# Mutational analysis of a minibinder against peptide-methionine (R)-S-oxide reductase

The target is a peptide-methionine (R)-S-oxide reductase.

Target sequence: MSDAEIKEAAKPLSPFQQRVLLEAATEPAFTGKTTNGYAWDNKEQGVYVSPISGEPLFSSKAKYNSGTGWPSFWAPVSSETVLERTDPNDMESLPQIFWRTEVLDRASMTHLGHVFNDGPEPTGKRYCINAAALKFVPGEAPAGDPKQASKRTLSLFG

Starting binder sequence: MKEKDKRLIKEVLERLENFYKKNPGKISILIVMIVVFLLIDYVKVDDKEVREKIKNAILELIEEEKEKTGDEKLYEELKKEALEIMEKK

A model of the two together, with the target as the first chain:
């Protein structure tokens, strides 16, 4: 997506939602709602899509309660719709031991959250995602597919 | 953001980095990071009810890890660090 397309798609969103998606702000724990008003602990079946690109990012069938107060998933819908990189804002502001792996929507390069290696079976991954970076579409959801979890975080160690 | 809150966030980072480094091989950096980022949220949030939820999440996490590992002294020290920061807010 072009910068102009991303900016146009973001216009209907709240200022805070725009800061999360475009400036990598983090929503506080236990407060988040999707762009269409579903709480961070939403238990309904459906698909979480990018409010910017419309791409499917996470399935309710891979969602779990991590106890952290953010939406948590053990895999994305597809490894091709997300991008992972060392969070550049963490590199500016945090000691290196606290640097996180940022997760982005690949189509729009907008910030979603972070991925960690302390997640549950079957992947061991915790995709810790800002609810404000997601739009929830209720309905039939794809089964979680463990093969879609990023091997790039694990492949550094085999 | 208030200047006091910025100083307290720096204190979170300093105290928990020191805690992790003083206890090599005893705790996962991932557990320490959850506590760090929840404490940062605790400092930033103005809503007292949300702060109470965050505090409870921190304490439950620490208790679960204490029970799982049996290292009471380590996790009581981590709990002390977290409580001292939260009391300054």
């Amino acid at each position: 997506m072009s910068d102009a397309e991303i900016k146009e798609a973001a216009k209907p969103l709240s200022p805070f939602q725009q800061r999360v998606l475009l400036e990598a702000a983090t929503e506080p724990a236990f407060t988040g709602k999707t762009t269409n008003g579903y709480a961070w602990d939403n238990k309904e079946q459906g698909v979480y899509v990018s409010p910017i690109s419309g791409e499917p990012l996470f399935s309710s069938k891979a969602k779990y309660n991590s106890g952290t107060g953010w939406p948590s998933f053990w895999a994305p819908v597809s490894s091709e719709t997300v991008l992972e990189r060392t969070d550049p804002n963490d590199m500016e502001s945090l000691p290196q031991i606290f640097w996180r792996t940022e997760v982005l929507d690949r189509a729009s390069m907008t910030h979603l959250g972070h991925v960690f290696n302390d997640g549950p079976e079957p992947t061991g991954k915790r995709y810790c995602i800002n609810a404000a970076a997601l739009k929830f579409v209720p309905g039939e959801a794809p089964a979680g597919d463990p093969k879609q979890a990023s091997k790039r975080t694990l492949s550094l160690f085999g | 953001m208030k200047e006091k809150d910025k100083r307290l966030i720096k204190e979170v980072l300093e105290r928990l980095e020191n805690f992790y480094k003083k206890n090599p091989g005893k705790i996962s950096i991932l557990i320490v990071m959850i506590v760090v980022f929840l404490l940062i949220d605790y400092v930033k949030v103005d809503d007292k009810e949300v702060r109470e939820k965050i505090k409870n999440a921190i304490l439950e996490l620490i208790e679960e890890e204490k029970e799982k590992t049996g290292d009471e002294k380590l996790y009581e020290e981590l709990k002390k660090e977290a409580l001292e920061i939260m009391e300054k807010k």

All structures and outcomes below come from computational prediction, and none has been measured in an assay.

## 1. V32I

The mutation V32I is predicted to be deleterious relative to the starting design, which remains the current lead. At this position on binder helix 2, both valine and isoleucine contact target F98. The extra methyl group may fit poorly, but the contacts alone do not explain the result.

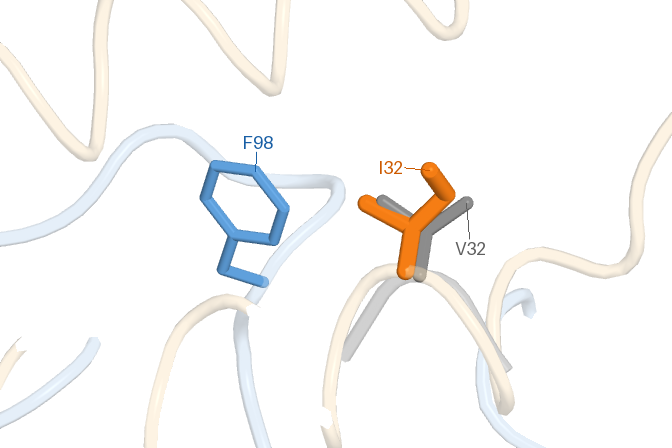
V32I beside target F98, with the old side chain in gray, the new one in orange and the target residue in blue. These views use one predicted model apiece and draw its polar contacts as dashes; the text counts only contacts that most of the models share.

## 2. D41I

D41I is strongly disfavored by the calculation. In the current lead, this helix 2 aspartate lies against target P28 and W70 and hydrogen-bonds to the backbone of target A29. The mutant cannot be placed reliably on the target, so its contacts are unknown. A branched hydrocarbon is plausibly a poor substitute for a carboxylate next to polar backbone atoms.

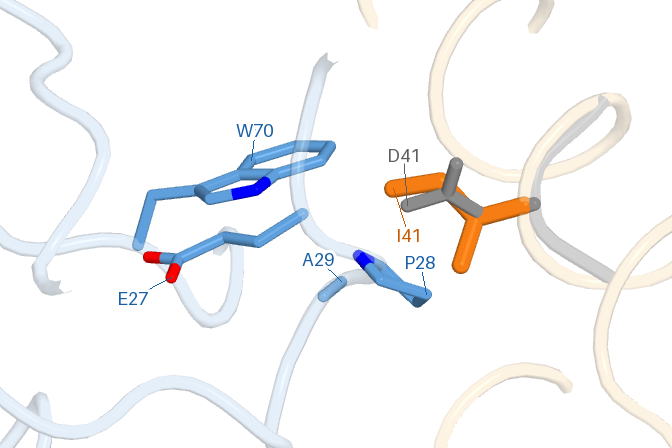
D41I superimposed on the pose of the earlier design, with target E27, P28, A29 and W70.

## 3. K53R

K53R is expected to hurt considerably. Arginine preserves both the positive charge of this helix 3 residue and its contact with target F30, while binder I34 loses contact with target R126. The bulkier guanidinium group may shift the docking of the binder, although nothing in the local contacts accounts for so large an effect.

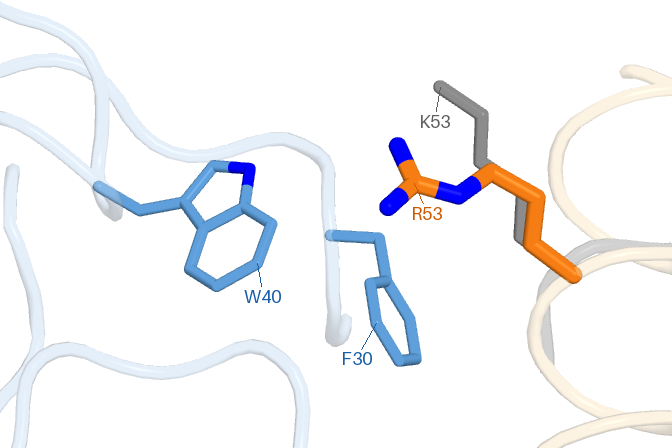
K53R with target F30 and W40.

## 4. A57G

A57G is predicted to be strongly deleterious. The helix 3 alanine rests against target F30, which glycine only grazes, and binder K53 and I54 also lose their contacts with that ring. Removing the methyl group and making the helix more flexible probably loosens the whole surface that holds target F30.

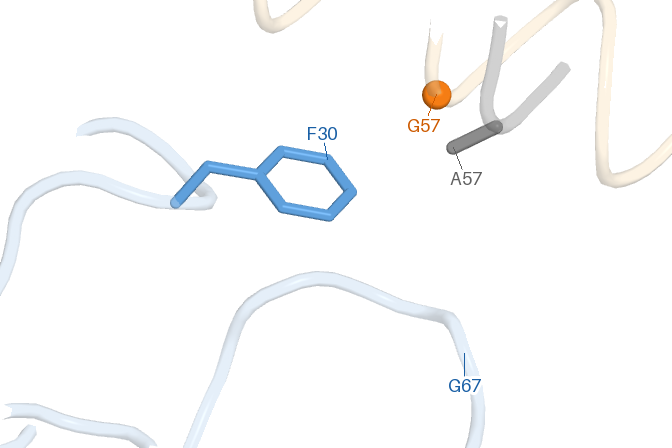
A57G with target F30 and G67.

## 5. I34Q

The calculation favors I34Q, and this design becomes the current lead. The helix 2 isoleucine contacts target R126, whereas glutamine lies against target D118 and hydrogen-bonds to it. An amide likely suits this charged patch better than a hydrocarbon does. Elsewhere, binder F37 gains target F98 and binder I54 gains target A29, while binder M33 loses target R100 and binder D41 loses target P28.

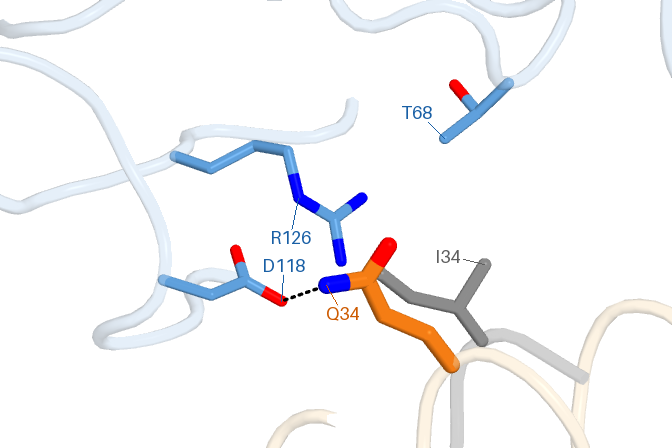
I34Q with target T68, D118 and R126.

## 6. L13V

Added to the I34Q lead, L13V is predicted to be neutral and is not carried forward. Leucine and valine both reach target L94, P95 and F98 from helix 1, although binder F37 loses its contact with target F98 in the mutant. The shorter aliphatic side chain appears sufficient to cover this hydrophobic patch.

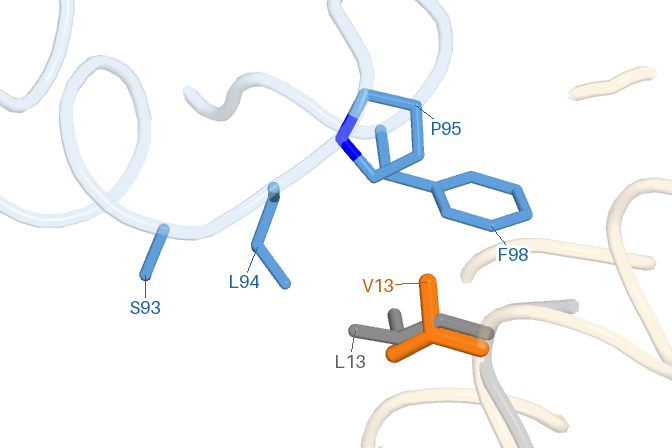
L13V with target S93, L94, P95 and F98.

## 7. I54A

I54A is expected neither to help nor to hurt, so the current lead stands. The helix 3 isoleucine touches target A29 and F30, while alanine keeps only a marginal contact with the latter. Binder I29 and L38 gain target F157 and T68, respectively, as packing is lost between binder Q34 and target D118 and between binder V45 and target P28. Either these changes cancel or bulk at position 54 contributes little.

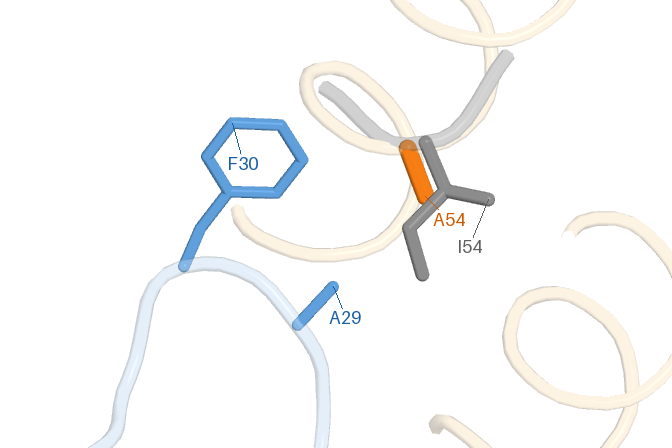
I54A with target A29 and F30.

## 8. V32S

V32S is disfavored by the calculation. Valine sits against target F98, but serine scarcely reaches it. Binder D41 regains target P28, and binder Q34 loses its packing against target D118. Since isoleucine is also disfavored here, the site seems to prefer a nonpolar side chain of about the size of valine.

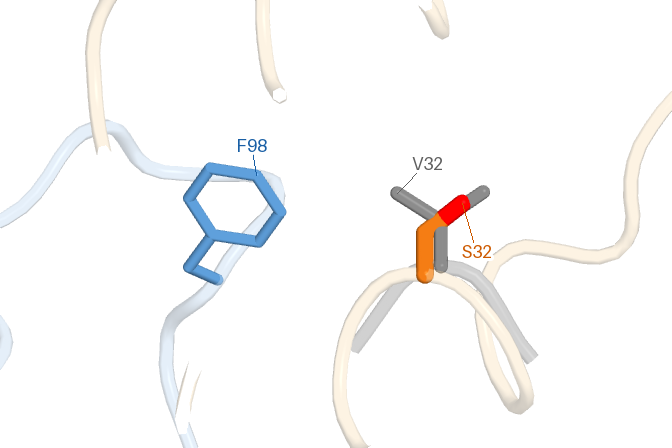
V32S with target F98.

## 9. E17V

The calculation strongly disfavors E17V. From helix 1, glutamate extends along target P95, I97 and F98, of which valine reaches only F98. Binder L13, Q34 and F37 also lose packing with target P95, D118 and F98, respectively, though binder I29 gains target F157. The length of glutamate probably matters, because its methylene groups can cover nonpolar surface that a short, branched residue cannot.

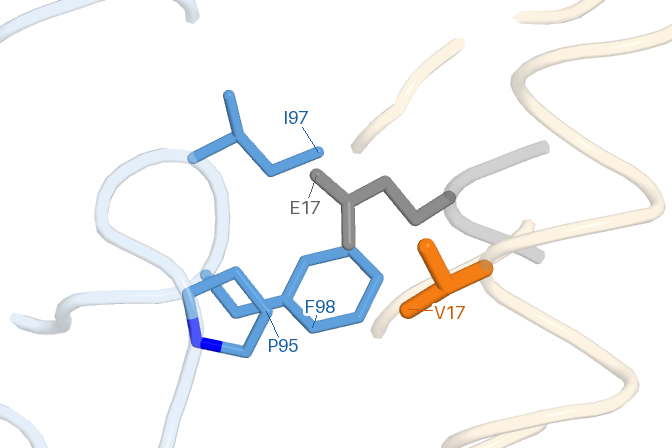
E17V with target P95, I97 and F98.

## 10. D41E

D41E is predicted to be neutral, and the current lead keeps aspartate. Glutamate retains the contact with target W70 but lacks the hydrogen bond to the backbone of target A29, and binder V45 loses target P28. Taken with D41I, this suggests that an acidic or polar side chain matters more here than that particular bond.

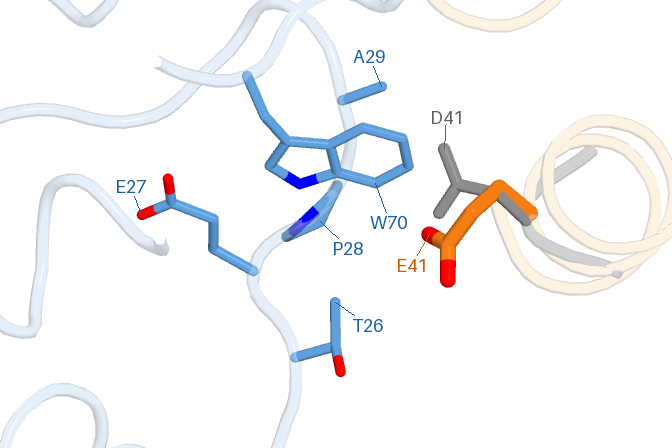
D41E with target T26, E27, P28, A29 and W70.

## 11. F37H

F37H is expected to hurt substantially. The helix 2 phenylalanine contacts target L94, F98 and R100. Histidine keeps target R100 and hydrogen-bonds to the backbone of target F98, but gives up the packing against the two hydrophobic residues. Binder Q34 also loses packing with target D118, and binder D41 loses its bond to target A29. The new hydrogen bond apparently cannot make up for the larger, nonpolar ring.

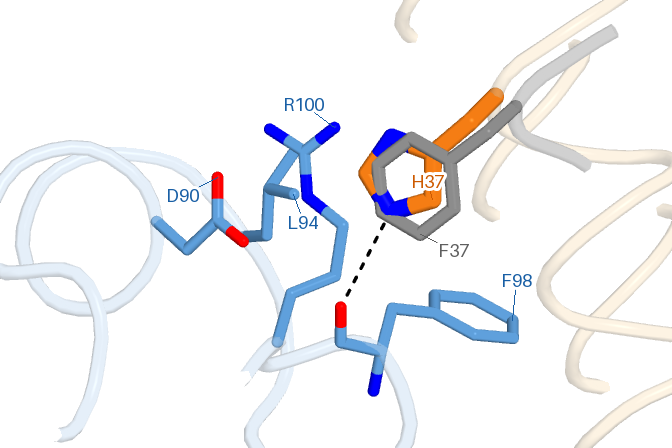
F37H with target D90, L94, F98 and R100.

## 12. I54Y

I54Y is predicted to be deleterious. Tyrosine keeps the contact with target A29, adds a hydrogen bond to its backbone and exchanges target F30 for W70. Binder D41 loses its own interactions with target A29 and W70, and binder Q34 loses packing with target D118. Because alanine is tolerated here, the likely problem is that the large ring displaces binder D41 from its partners.

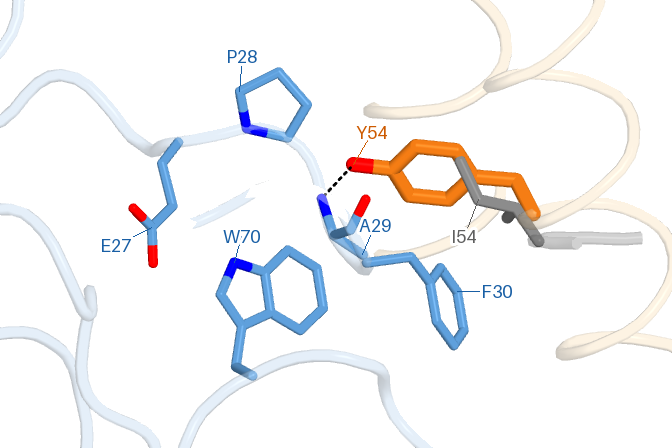
I54Y with target E27, P28, A29, F30 and W70.

## 13. Q34L

Q34L is strongly disfavored by the calculation. Leucine touches target T68 but forfeits both the hydrogen bond and the packing with target D118. The contacts that arrive with I34Q, binder F37 with target F98 and binder I54 with target A29, also disappear. With isoleucine and leucine both faring worse than glutamine, the site appears to reward a polar partner for target D118.

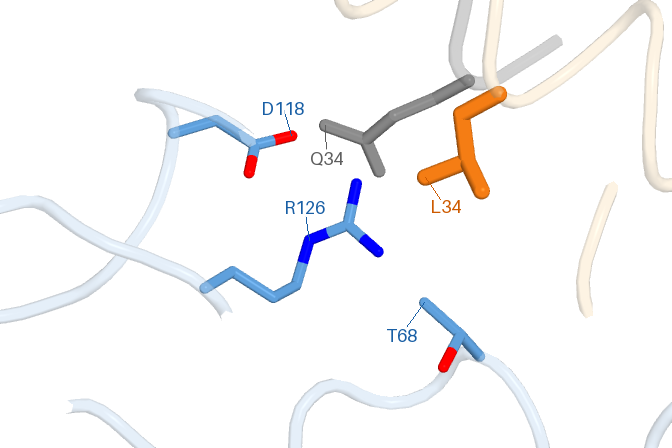
Q34L with target T68, D118 and R126.

## 14. A57L

A57L is expected to hurt. Leucine keeps the contact that alanine makes with target F30 and also reaches target G67 and T68. However, binder D41 loses its hydrogen bond to target A29, binder I54 loses contact with the same residue, and binder Q34 loses packing with target D118. The added bulk may wedge the neighboring surfaces apart.

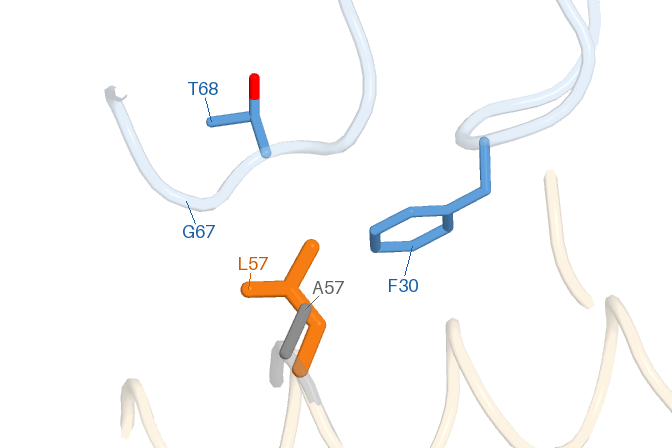
A57L with target F30, G67 and T68.

## 15. Q34K

Q34K is predicted to be beneficial, and this design becomes the current lead. Lysine replaces the hydrogen bond to target D118 with a salt bridge and adds a contact with target T68, while binder D41 regains target P28. The new positive charge lies close to that of target R126, but pairing with the aspartate and the added packing seem to outweigh any repulsion.

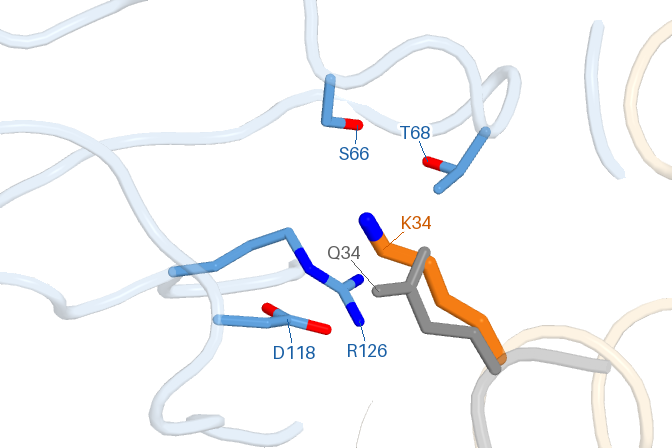
Q34K with target S66, T68, D118 and R126.

## 16. A57L

In the lead that carries K34, A57L is again disfavored by the calculation and is not retained. Leucine once more adds target G67 and T68 to the contact with target F30. Binder D41 loses target P28 and its hydrogen bond to target A29, and binder I54 also loses target A29. Similar losses in two backgrounds support the inference that leucine is too large for this site.

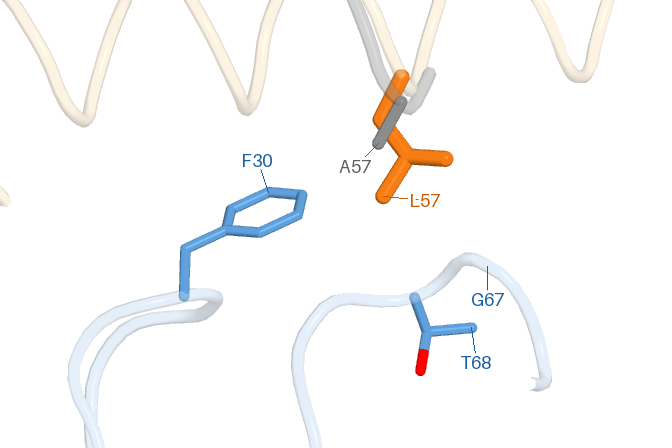
A57L with target F30, G67 and T68.

## Final design and interface preferences

The best design overall is design 15. It differs from the start only by I34K, reached by way of glutamine, and is strongly favored over the starting design by the calculation. Its interface is predicted with confidence.

Final binder sequence: MKEKDKRLIKEVLERLENFYKKNPGKISILIVMKVVFLLIDYVKVDDKEVREKIKNAILELIEEEKEKTGDEKLYEELKKEALEIMEKK

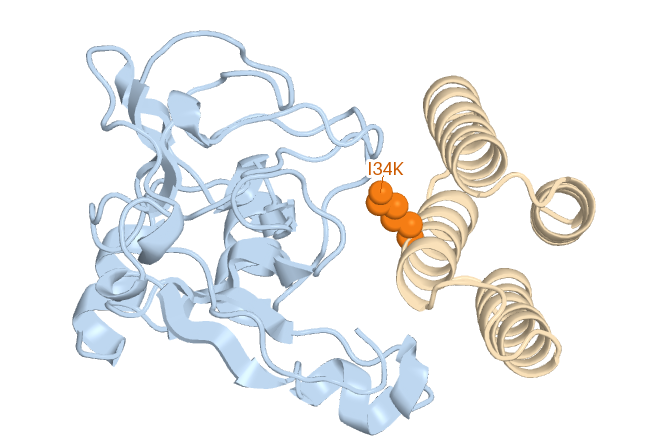
The final complex, with the target in pale blue, the binder in pale orange and the side chain introduced by I34K as orange spheres.

The predictions favor a binder that covers two hydrophobic patches on the target and supplies polar partners at two further sites. The first patch, target L94, P95, I97 and F98, is met by binder L13, E17, I29, V32, M33, V36 and F37. Here the calculation prefers a nonpolar aromatic ring at position 37, the reach of glutamate at 17 and valine at 32, while position 13 accepts leucine or valine. The second patch, target F30, is held by binder K53, I54 and A57. Alanine is preferred at 57, and position 54 accepts isoleucine or alanine.

At the polar sites, binder position 34 does best with a hydrogen-bond donor for target D118, with positively charged lysine ahead of glutamine. Binder position 41, beside target W70 and the backbone of target A29, accepts either acidic residue.

The predictions argue against aliphatic residues at binder positions 34 and 41, histidine at 37, valine at 17, isoleucine or serine at 32, arginine at 53 and glycine at 57. They also disfavor extra bulk at 54 and 57, where new contacts come at the expense of existing ones nearby.